Antibody variants against a Bacteroidales acyltransferase

The target is an acyltransferase from Bacteroidales: MGKNTVINFGCYLDNRRGIYIGNNVGIAHNTKIYTLGHDLNDPKFSTKGAPVYIEDDVFIFSNALVMPGVTVGEGAIVLAGSVVTKNVEPWTIVGGNPAKKIRERNRDIDYKQVYRYWFAL

The starting antibody Fv, with its heavy chain (HC) and light chain (LC) each numbered sequentially: VH: QVQLVQSGAEVKKPGASVKVSCKASGYTFTGYLINWVRQATGQGLEWMGWIKLNDGLTGYAQKFQGRVTMTRNTSISTAYMELSSLRSEDTAVYYCARDGFNTDTTKLDYWGQGTTVTVSS VL: QSVLTQPPSVSAAPGQKVTISCSGSSSNIGFFPVSWYQQLPGTAPKLLIYDNSKRASGIPDRFSGSKSGTSATLGITGLQTGDEADYYCGTLEFGVDLNVVFGGGTKLTVL

The predicted pose of the binder on its target:
Amino acid sequence: MGKNTVINFGCYLDNRRGIYIGNNVGIAHNTKIYTLGHDLNDPKFSTKGAPVYIEDDVFIFSNALVMPGVTVGEGAIVLAGSVVTKNVEPWTIVGGNPAKKIRERNRDIDYKQVYRYWFAL
Amino acid sequence: QVQLVQSGAEVKKPGASVKVSCKASGYTFTGYLINWVRQATGQGLEWMGWIKLNDGLTGYAQKFQGRVTMTRNTSISTAYMELSSLRSEDTAVYYCARDGFNTDTTKLDYWGQGTTVTVSS
Amino acid sequence: QSVLTQPPSVSAAPGQKVTISCSGSSSNIGFFPVSWYQQLPGTAPKLLIYDNSKRASGIPDRFSGSKSGTSATLGITGLQTGDEADYYCGTLEFGVDLNVVFGGGTKLTVL
Repeated sequence: MGKNTVINFGCYLDNRRGIYIGNNVGIAHNTKIYTLGHDLNDPKFSTKGAPVYIEDDVFIFSNALVMPGVTVGEGAIVLAGSVVTKNVEPWTIVGGNPAKKIRERNRDIDYKQVYRYWFAL
Repeated sequence: QVQLVQSGAEVKKPGASVKVSCKASGYTFTGYLINWVRQATGQGLEWMGWIKLNDGLTGYAQKFQGRVTMTRNTSISTAYMELSSLRSEDTAVYYCARDGFNTDTTKLDYWGQGTTVTVSS
Repeated sequence: QSVLTQPPSVSAAPGQKVTISCSGSSSNIGFFPVSWYQQLPGTAPKLLIYDNSKRASGIPDRFSGSKSGTSATLGITGLQTGDEADYYCGTLEFGVDLNVVFGGGTKLTVL
């Protein structure tokens, strides 16, 4: 877990296959990250897992779900209540169930300043 | 030359629906969002929602959820906003505005001329 | 009920300077860039400033924008009678969904 990274109360982190979190990451209340689940396409309903990577400067808002094997790219925002089933491109805003790209982010913004405001709430 | 041309003024009874069109020219239509913003007489700007023109993904303001539908027809470069169950409070000028989705700013750089919708009993 | 707070009106004489404030929160101005719009009487809004401080095409440099914390400011120098208009700040706001929010508007009178 990197510098200036905060995980708020009520989050569930299933670290059985690894969760790797970078610098300046914010994860809001009640967000759940899974690295293990069941393969619904396997007739034996076997366990399927893969690590999750949350890169630098990512913000994941309240009540999101991040599924096994997902990388949330640098500078991405995951809107509240999103279900992230696929990798999230760097410097994008995604939302919904399943989460889809809504818009790109402006890279010129000072993200340390944004981080300070987020955690002063 | 970028231009957004909206359909003409509408007079409706309470309980009816209205559908406002916004025809775009002078740019690649599917490379942008269209936002819909309304303004009652003597009042400020009120955002209603956006539509992403390449795939039709929408986001609506909570106040209009369940009453508003935004669509587009890419073959004629036209976006639509339909508002149902009209009431007198829906009397306003309705604007479409272009938004580039490669920034996280509401950069509404070109606006339609506005469509006056009057709801009277 | 605007999410962003602006003064209802400001006034100044021709040639003077005026500033218009826009106060928000960490979930909007503190997180996302601010844009400013001019609405002349009877017309659609026109983009003045985007990305906090960048002027839109064709906007003279007497219009300026800045942001500090959860507040933004539009500055107008060398006031002209043609600047008499309503001015709106706008930005994104996060929550359950990603919303566009505007200030309530500021009427500029050039006396």

All structures and binding outcomes here are computed, not measured.

What happens with LC L98V, in CDR-L3?

Prediction: The variant ranks worse than the starting design. LC Leu98 rests against target Leu79, Ile93 and Arg103. Valine may be too short to span that patch, but the variant cannot be placed reliably on the target, so its contacts are unknown. Leucine stays.

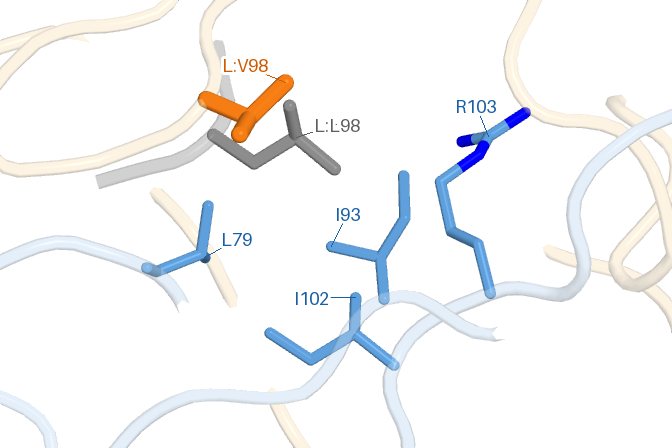
LC L98V, with the old side chain gray, the new one orange, and target Leu79, Ile93, Ile102 and Arg103 blue. Throughout, dashed lines are the polar contacts of just the one model drawn; the text counts only contacts that most of the models share.

How does HC F101P + LC F31L fare, in CDR-H3 and CDR-L1?

Prediction: It ranks worse and is set aside. In the starting design, HC Phe101 makes a backbone-to-backbone hydrogen bond with target Glu104, and LC Phe31 lies against target Phe61, Ile77 and Val114. Proline has no backbone NH and could disturb that bond, but no dependable pose emerges, and this variant cannot separate the two substitutions.

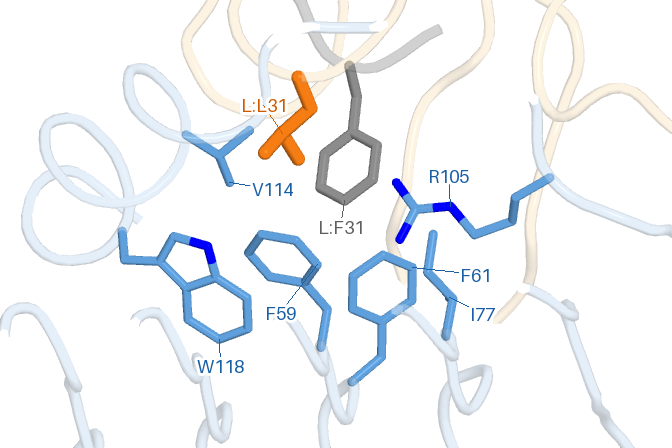
LC F31L near target Phe61, Ile77 and Val114.

What does LC F94A do in CDR-L3?

Prediction: It ranks better and becomes the best design so far. LC Phe94 touches target Phe61 and Trp118, while alanine keeps only Phe61. Elsewhere, LC Asp51 gains contact with target Ile109, and LC Leu98 with target Ile102. Removing the bulky ring may let the light chain settle more comfortably.

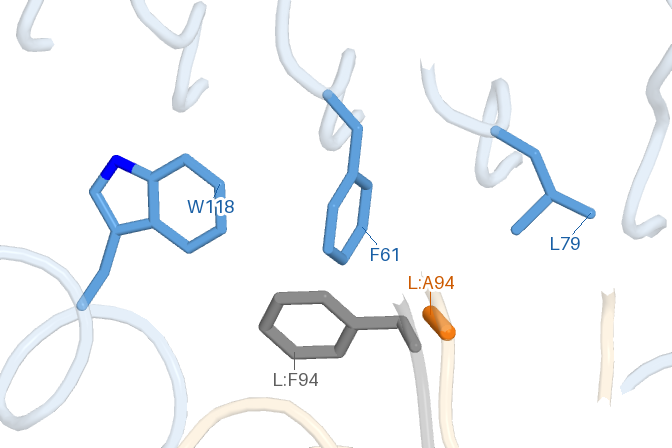
LC F94A with target Phe61, Leu79 and Trp118.

Where does LC K54R, in CDR-L2, rank?

Prediction: About level with the best design so far, so lysine stays. LC Lys54 forms a salt bridge with target Asp108, whereas arginine finds no lasting partner despite its like charge. A few contacts elsewhere also go. The bridge therefore seems to contribute little.

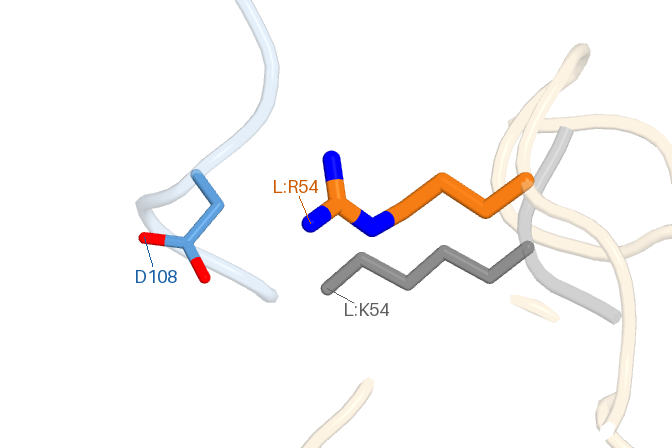
LC K54R beside target Asp108.

What comes of HC T106L, in CDR-H3?

Prediction: The design ranks better, and the substitution is carried forward. Threonine has no steady contact, and leucine only grazes target Arg103. However, HC Thr103 and Asp104 gain hydrogen bonds to target Asn106, and HC Lys52 gains one to the backbone of target Ile102, while the light chain loses contacts with target Asn106 and Ile109. The benefit may be indirect, through the way the loop sits.

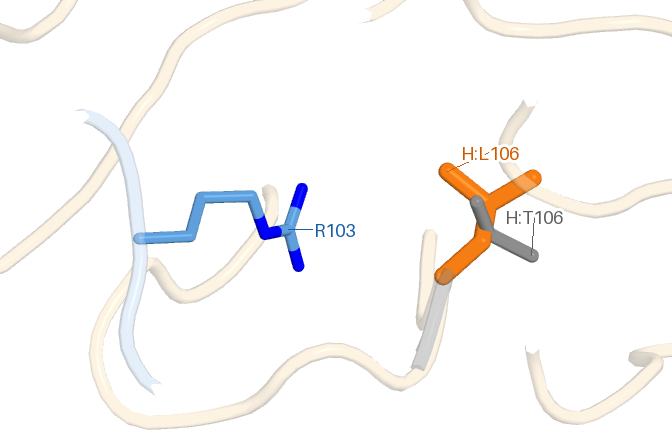
HC T106L beside target Arg103.

How about HC D104W + LC F31H, in CDR-H3 and CDR-L1?

Prediction: This pair ranks far worse and is dropped. HC Asp104 has a backbone bond with target Glu104, a salt bridge with Arg105 and hydrogen bonds to Asn106. Tryptophan trades these for packing against target Ile77, Trp91, Ile93 and Arg105. At LC position 31, histidine keeps target Phe59, Phe61 and Trp118 but loses Tyr115. The lost polar network is a plausible cause, though neither substitution is tested alone.

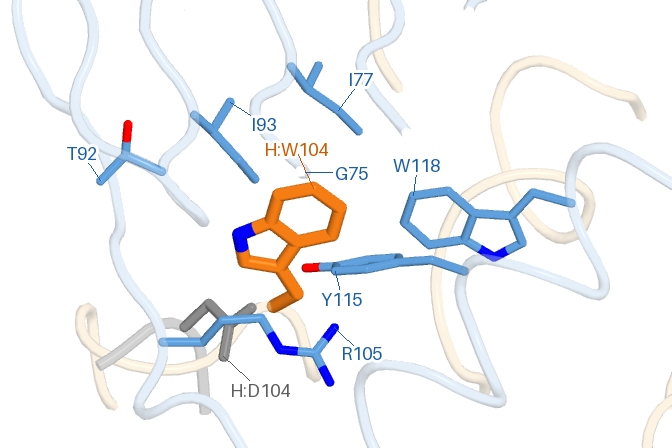
HC D104W among target Ile77, Ile93 and Arg105.

Does LC A94I change the ranking?

Prediction: It ranks about the same, and alanine stays. Isoleucine keeps the contact with target Phe61 and adds Leu79, but neighboring LC Gly95 loses its backbone bond with target Ala80, among other losses. Gains and losses may cancel, with either aliphatic residue apparently fitting more easily than phenylalanine.

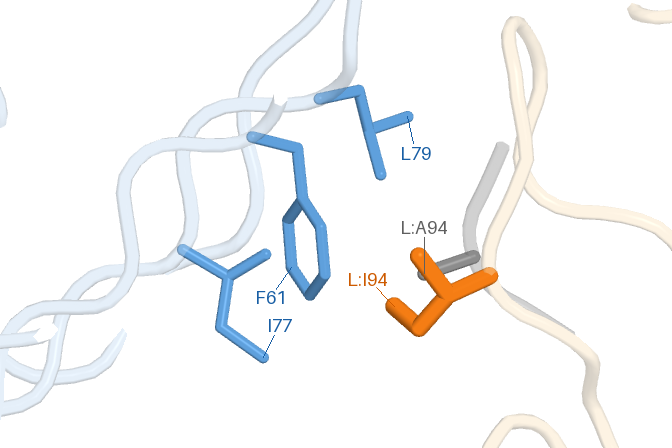
LC A94I with target Phe61, Ile77 and Leu79.

What is the effect of HC D99S, in CDR-H3?

Prediction: The variant ranks far worse, so aspartate is retained. HC Asp99 forms a salt bridge with target Arg103, while the shorter, neutral serine makes no stable contact. Hydrogen bonds from HC Lys52, Gly100 and Thr103 also disappear. This suggests that the charge pair anchors the surrounding heavy chain contacts.

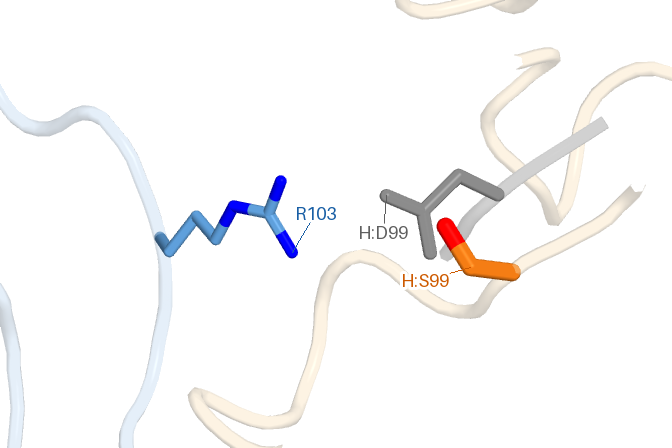
HC D99S beside target Arg103.

How does LC F31L + LC L92W compare, in CDR-L1 and CDR-L3?

Prediction: It ranks far worse, and the pair is not kept. LC Leu31 holds target Phe59 and Phe61 but exchanges Tyr115 and Trp118 for Ile77. LC Trp92 retains leucine's contact with target Arg103 and adds Ile93, yet CDR-H3 loses hydrogen bonds to target Glu104 and Asn106. A large ring beside Arg103 might displace that loop, although the paired substitutions leave this uncertain.

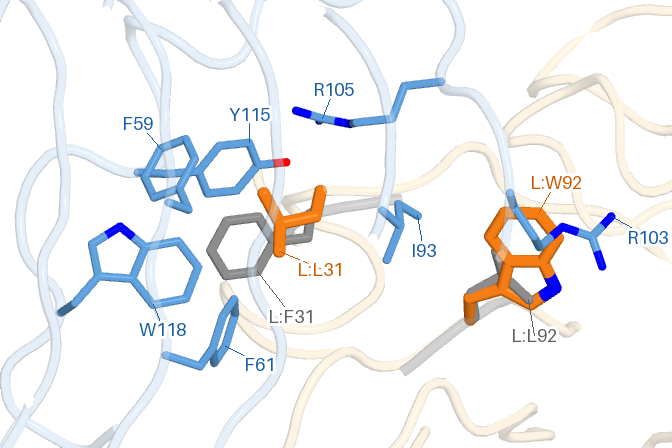
LC F31L + LC L92W with target Phe59, Phe61, Ile93 and Arg103.

What follows from HC F101W?

Prediction: The ranking is essentially unchanged, and phenylalanine stays. Tryptophan preserves the backbone bond with target Glu104 and also leans on that residue, while HC Asn102 stops doing so. The backbone bond may matter more here than the choice of aromatic ring.

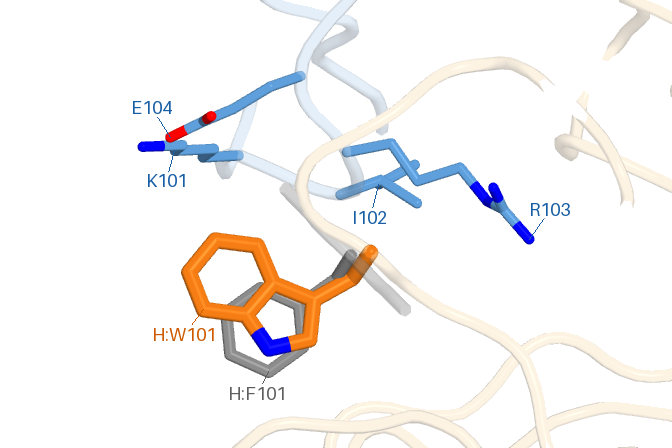
HC F101W along target Lys101, Ile102, Arg103 and Glu104.

Where does HC T103Y + LC F31M land, in CDR-H3 and CDR-L1?

Prediction: It ranks far worse than the best design so far and is discarded. HC Tyr103 keeps the backbone hydrogen bond to target Arg103, but merely rests against target Asn106 where threonine hydrogen-bonds to it. HC Asp104 also loses contacts with Asn106. LC Met31 keeps target Phe59 and Phe61 while giving up Tyr115 and Trp118. Tyrosine may crowd the polar contacts, but either substitution could contribute.

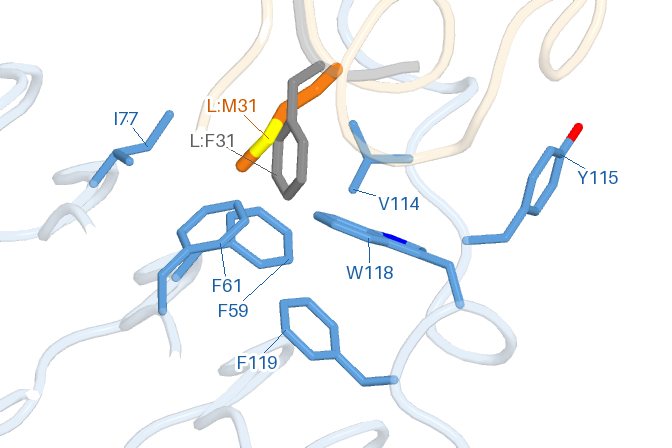
LC F31M near target Phe59, Phe61, Tyr115 and Trp118.

What happens with LC F31L + LC D97T, in CDR-L1 and CDR-L3?

Prediction: The pair ranks better, and both substitutions are carried forward. LC Leu31 sits against target Phe59 and Phe61, without phenylalanine's contacts to Tyr115 and Trp118. LC Thr97 brushes target Leu79, as aspartate does, and also Ile102. HC Leu57 gains contact with target Lys100. Removing a charge beside hydrophobic residues may help, but neither substitution can take sole credit. The result does suggest that the earlier pairs containing LC F31L suffer mainly from their other substitution.

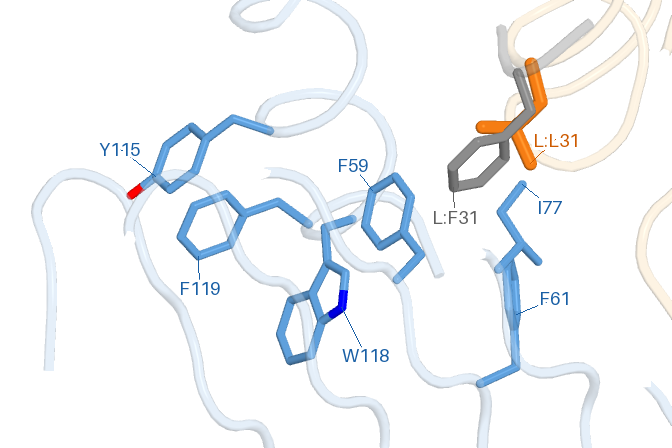
LC F31L near target Phe59, Phe61, Tyr115 and Trp118.

What does LC S26I do in CDR-L1?

Prediction: The two designs rank about equally, so serine remains. Both side chains lie against target Tyr117, and the extra hydrophobic bulk finds no new partner.

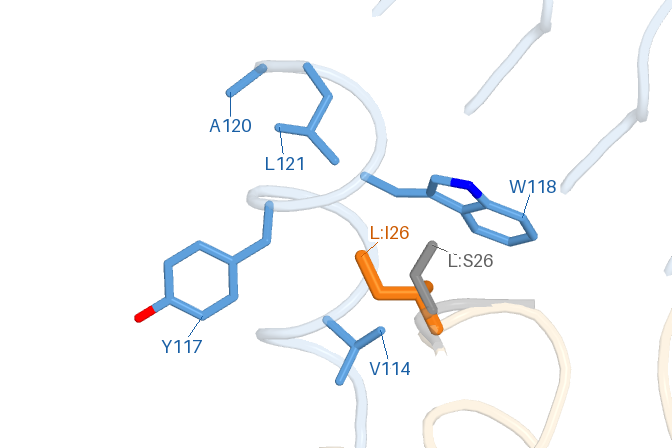
LC S26I near target Val114, Tyr117 and Leu121.

How does HC F101P fare on its own?

Prediction: It ranks worse, and phenylalanine is kept. HC Phe101 touches target Arg103 and shares a backbone bond with Glu104, while proline maintains neither contact. HC Lys52, Gly100 and Thr103 lose hydrogen bonds too. Since tryptophan is tolerated, proline's constrained backbone and missing NH are likely causes.

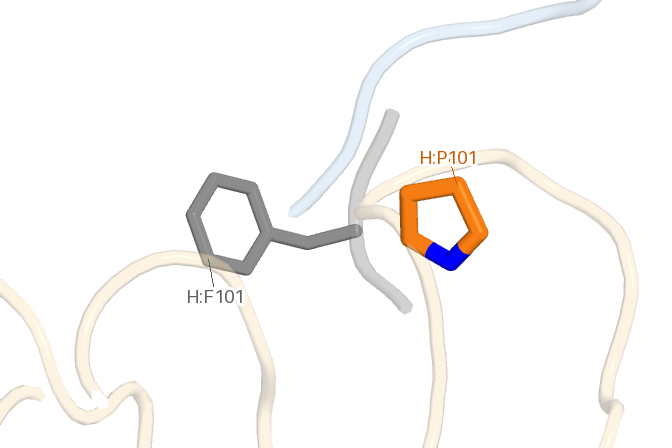
HC F101P, with the old binder laid onto the new pose and no target residue close enough to be drawn.

What about LC S26Y + LC G95A, in CDR-L1 and CDR-L3?

Prediction: The variant ranks about the same, and neither substitution is adopted. LC Tyr26 extends serine's contact with target Tyr117 to Val114 and Leu121. LC Ala95 keeps glycine's backbone bond with target Ala80. The contacts do not explain why the added packing brings no gain.

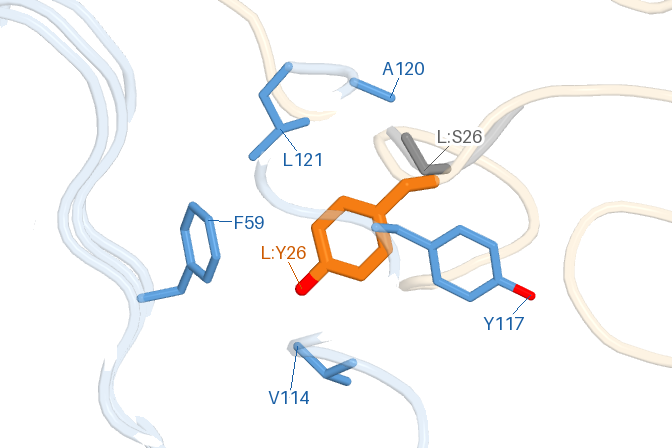
LC S26Y near target Val114, Tyr117 and Leu121.

Where does LC T97V rank?

Prediction: Roughly even with the best design so far, so threonine stays. Threonine lightly touches target Leu79 and Ile102, and valine only Leu79, while HC Asn102 regains contact with target Glu104. The two side chains are similar in size, so the hydroxyl appears dispensable.

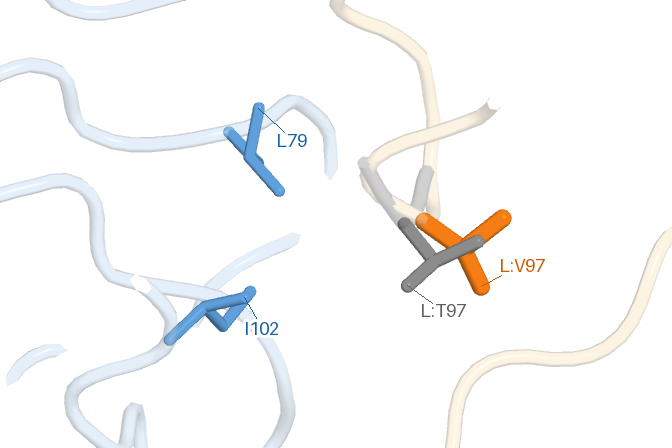
LC T97V with target Leu79 and Ile102.

The best design overall carries HC T106L + LC F31L + LC F94A + LC D97T. It ranks far better than the start, and its interface is predicted with confidence. Its sequence is: VH: QVQLVQSGAEVKKPGASVKVSCKASGYTFTGYLINWVRQATGQGLEWMGWIKLNDGLTGYAQKFQGRVTMTRNTSISTAYMELSSLRSEDTAVYYCARDGFNTDTLKLDYWGQGTTVTVSS VL: QSVLTQPPSVSAAPGQKVTISCSGSSSNIGLFPVSWYQQLPGTAPKLLIYDNSKRASGIPDRFSGSKSGTSATLGITGLQTGDEADYYCGTLEAGVTLNVVFGGGTKLTVL

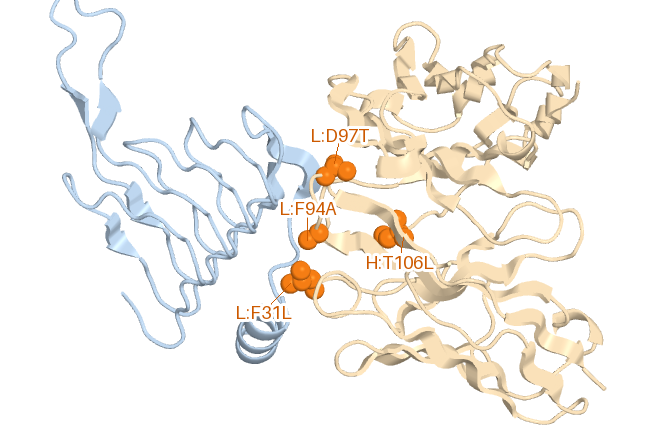
The whole final complex, with the target pale blue, the binder pale orange and the side chains that differ from the start as orange spheres.

What does this target want from a binder?

The predictions favor a polar heavy chain grip on the target stretch from Lys101 to Asn106. That means an acidic HC Asp99 facing target Arg103, compact hydrogen-bonding residues at HC positions 103 and 104 near target Asn106, and phenylalanine or tryptophan at HC position 101 with its backbone bonded to target Glu104. Leucine is preferred to threonine at HC position 106. HC Trp50 and Lys52 support this stretch, though neither is varied.

On the light chain, the predictions favor moderately sized hydrophobic residues: LC Leu31 against target Phe59 and Phe61, LC Leu92 against target Arg103, and LC Leu98 against target Ile93, Ile102 and Arg103. Alanine or isoleucine suits LC position 94, and neutral threonine or valine suits LC position 97. Extra bulk at LC position 26 offers no predicted gain.

They disfavor serine in place of HC Asp99, proline at HC position 101, the shorter valine at LC position 98 and phenylalanine at LC position 94. Large aromatics at HC positions 103 and 104 or LC position 92 also look risky, although that evidence comes only from paired substitutions.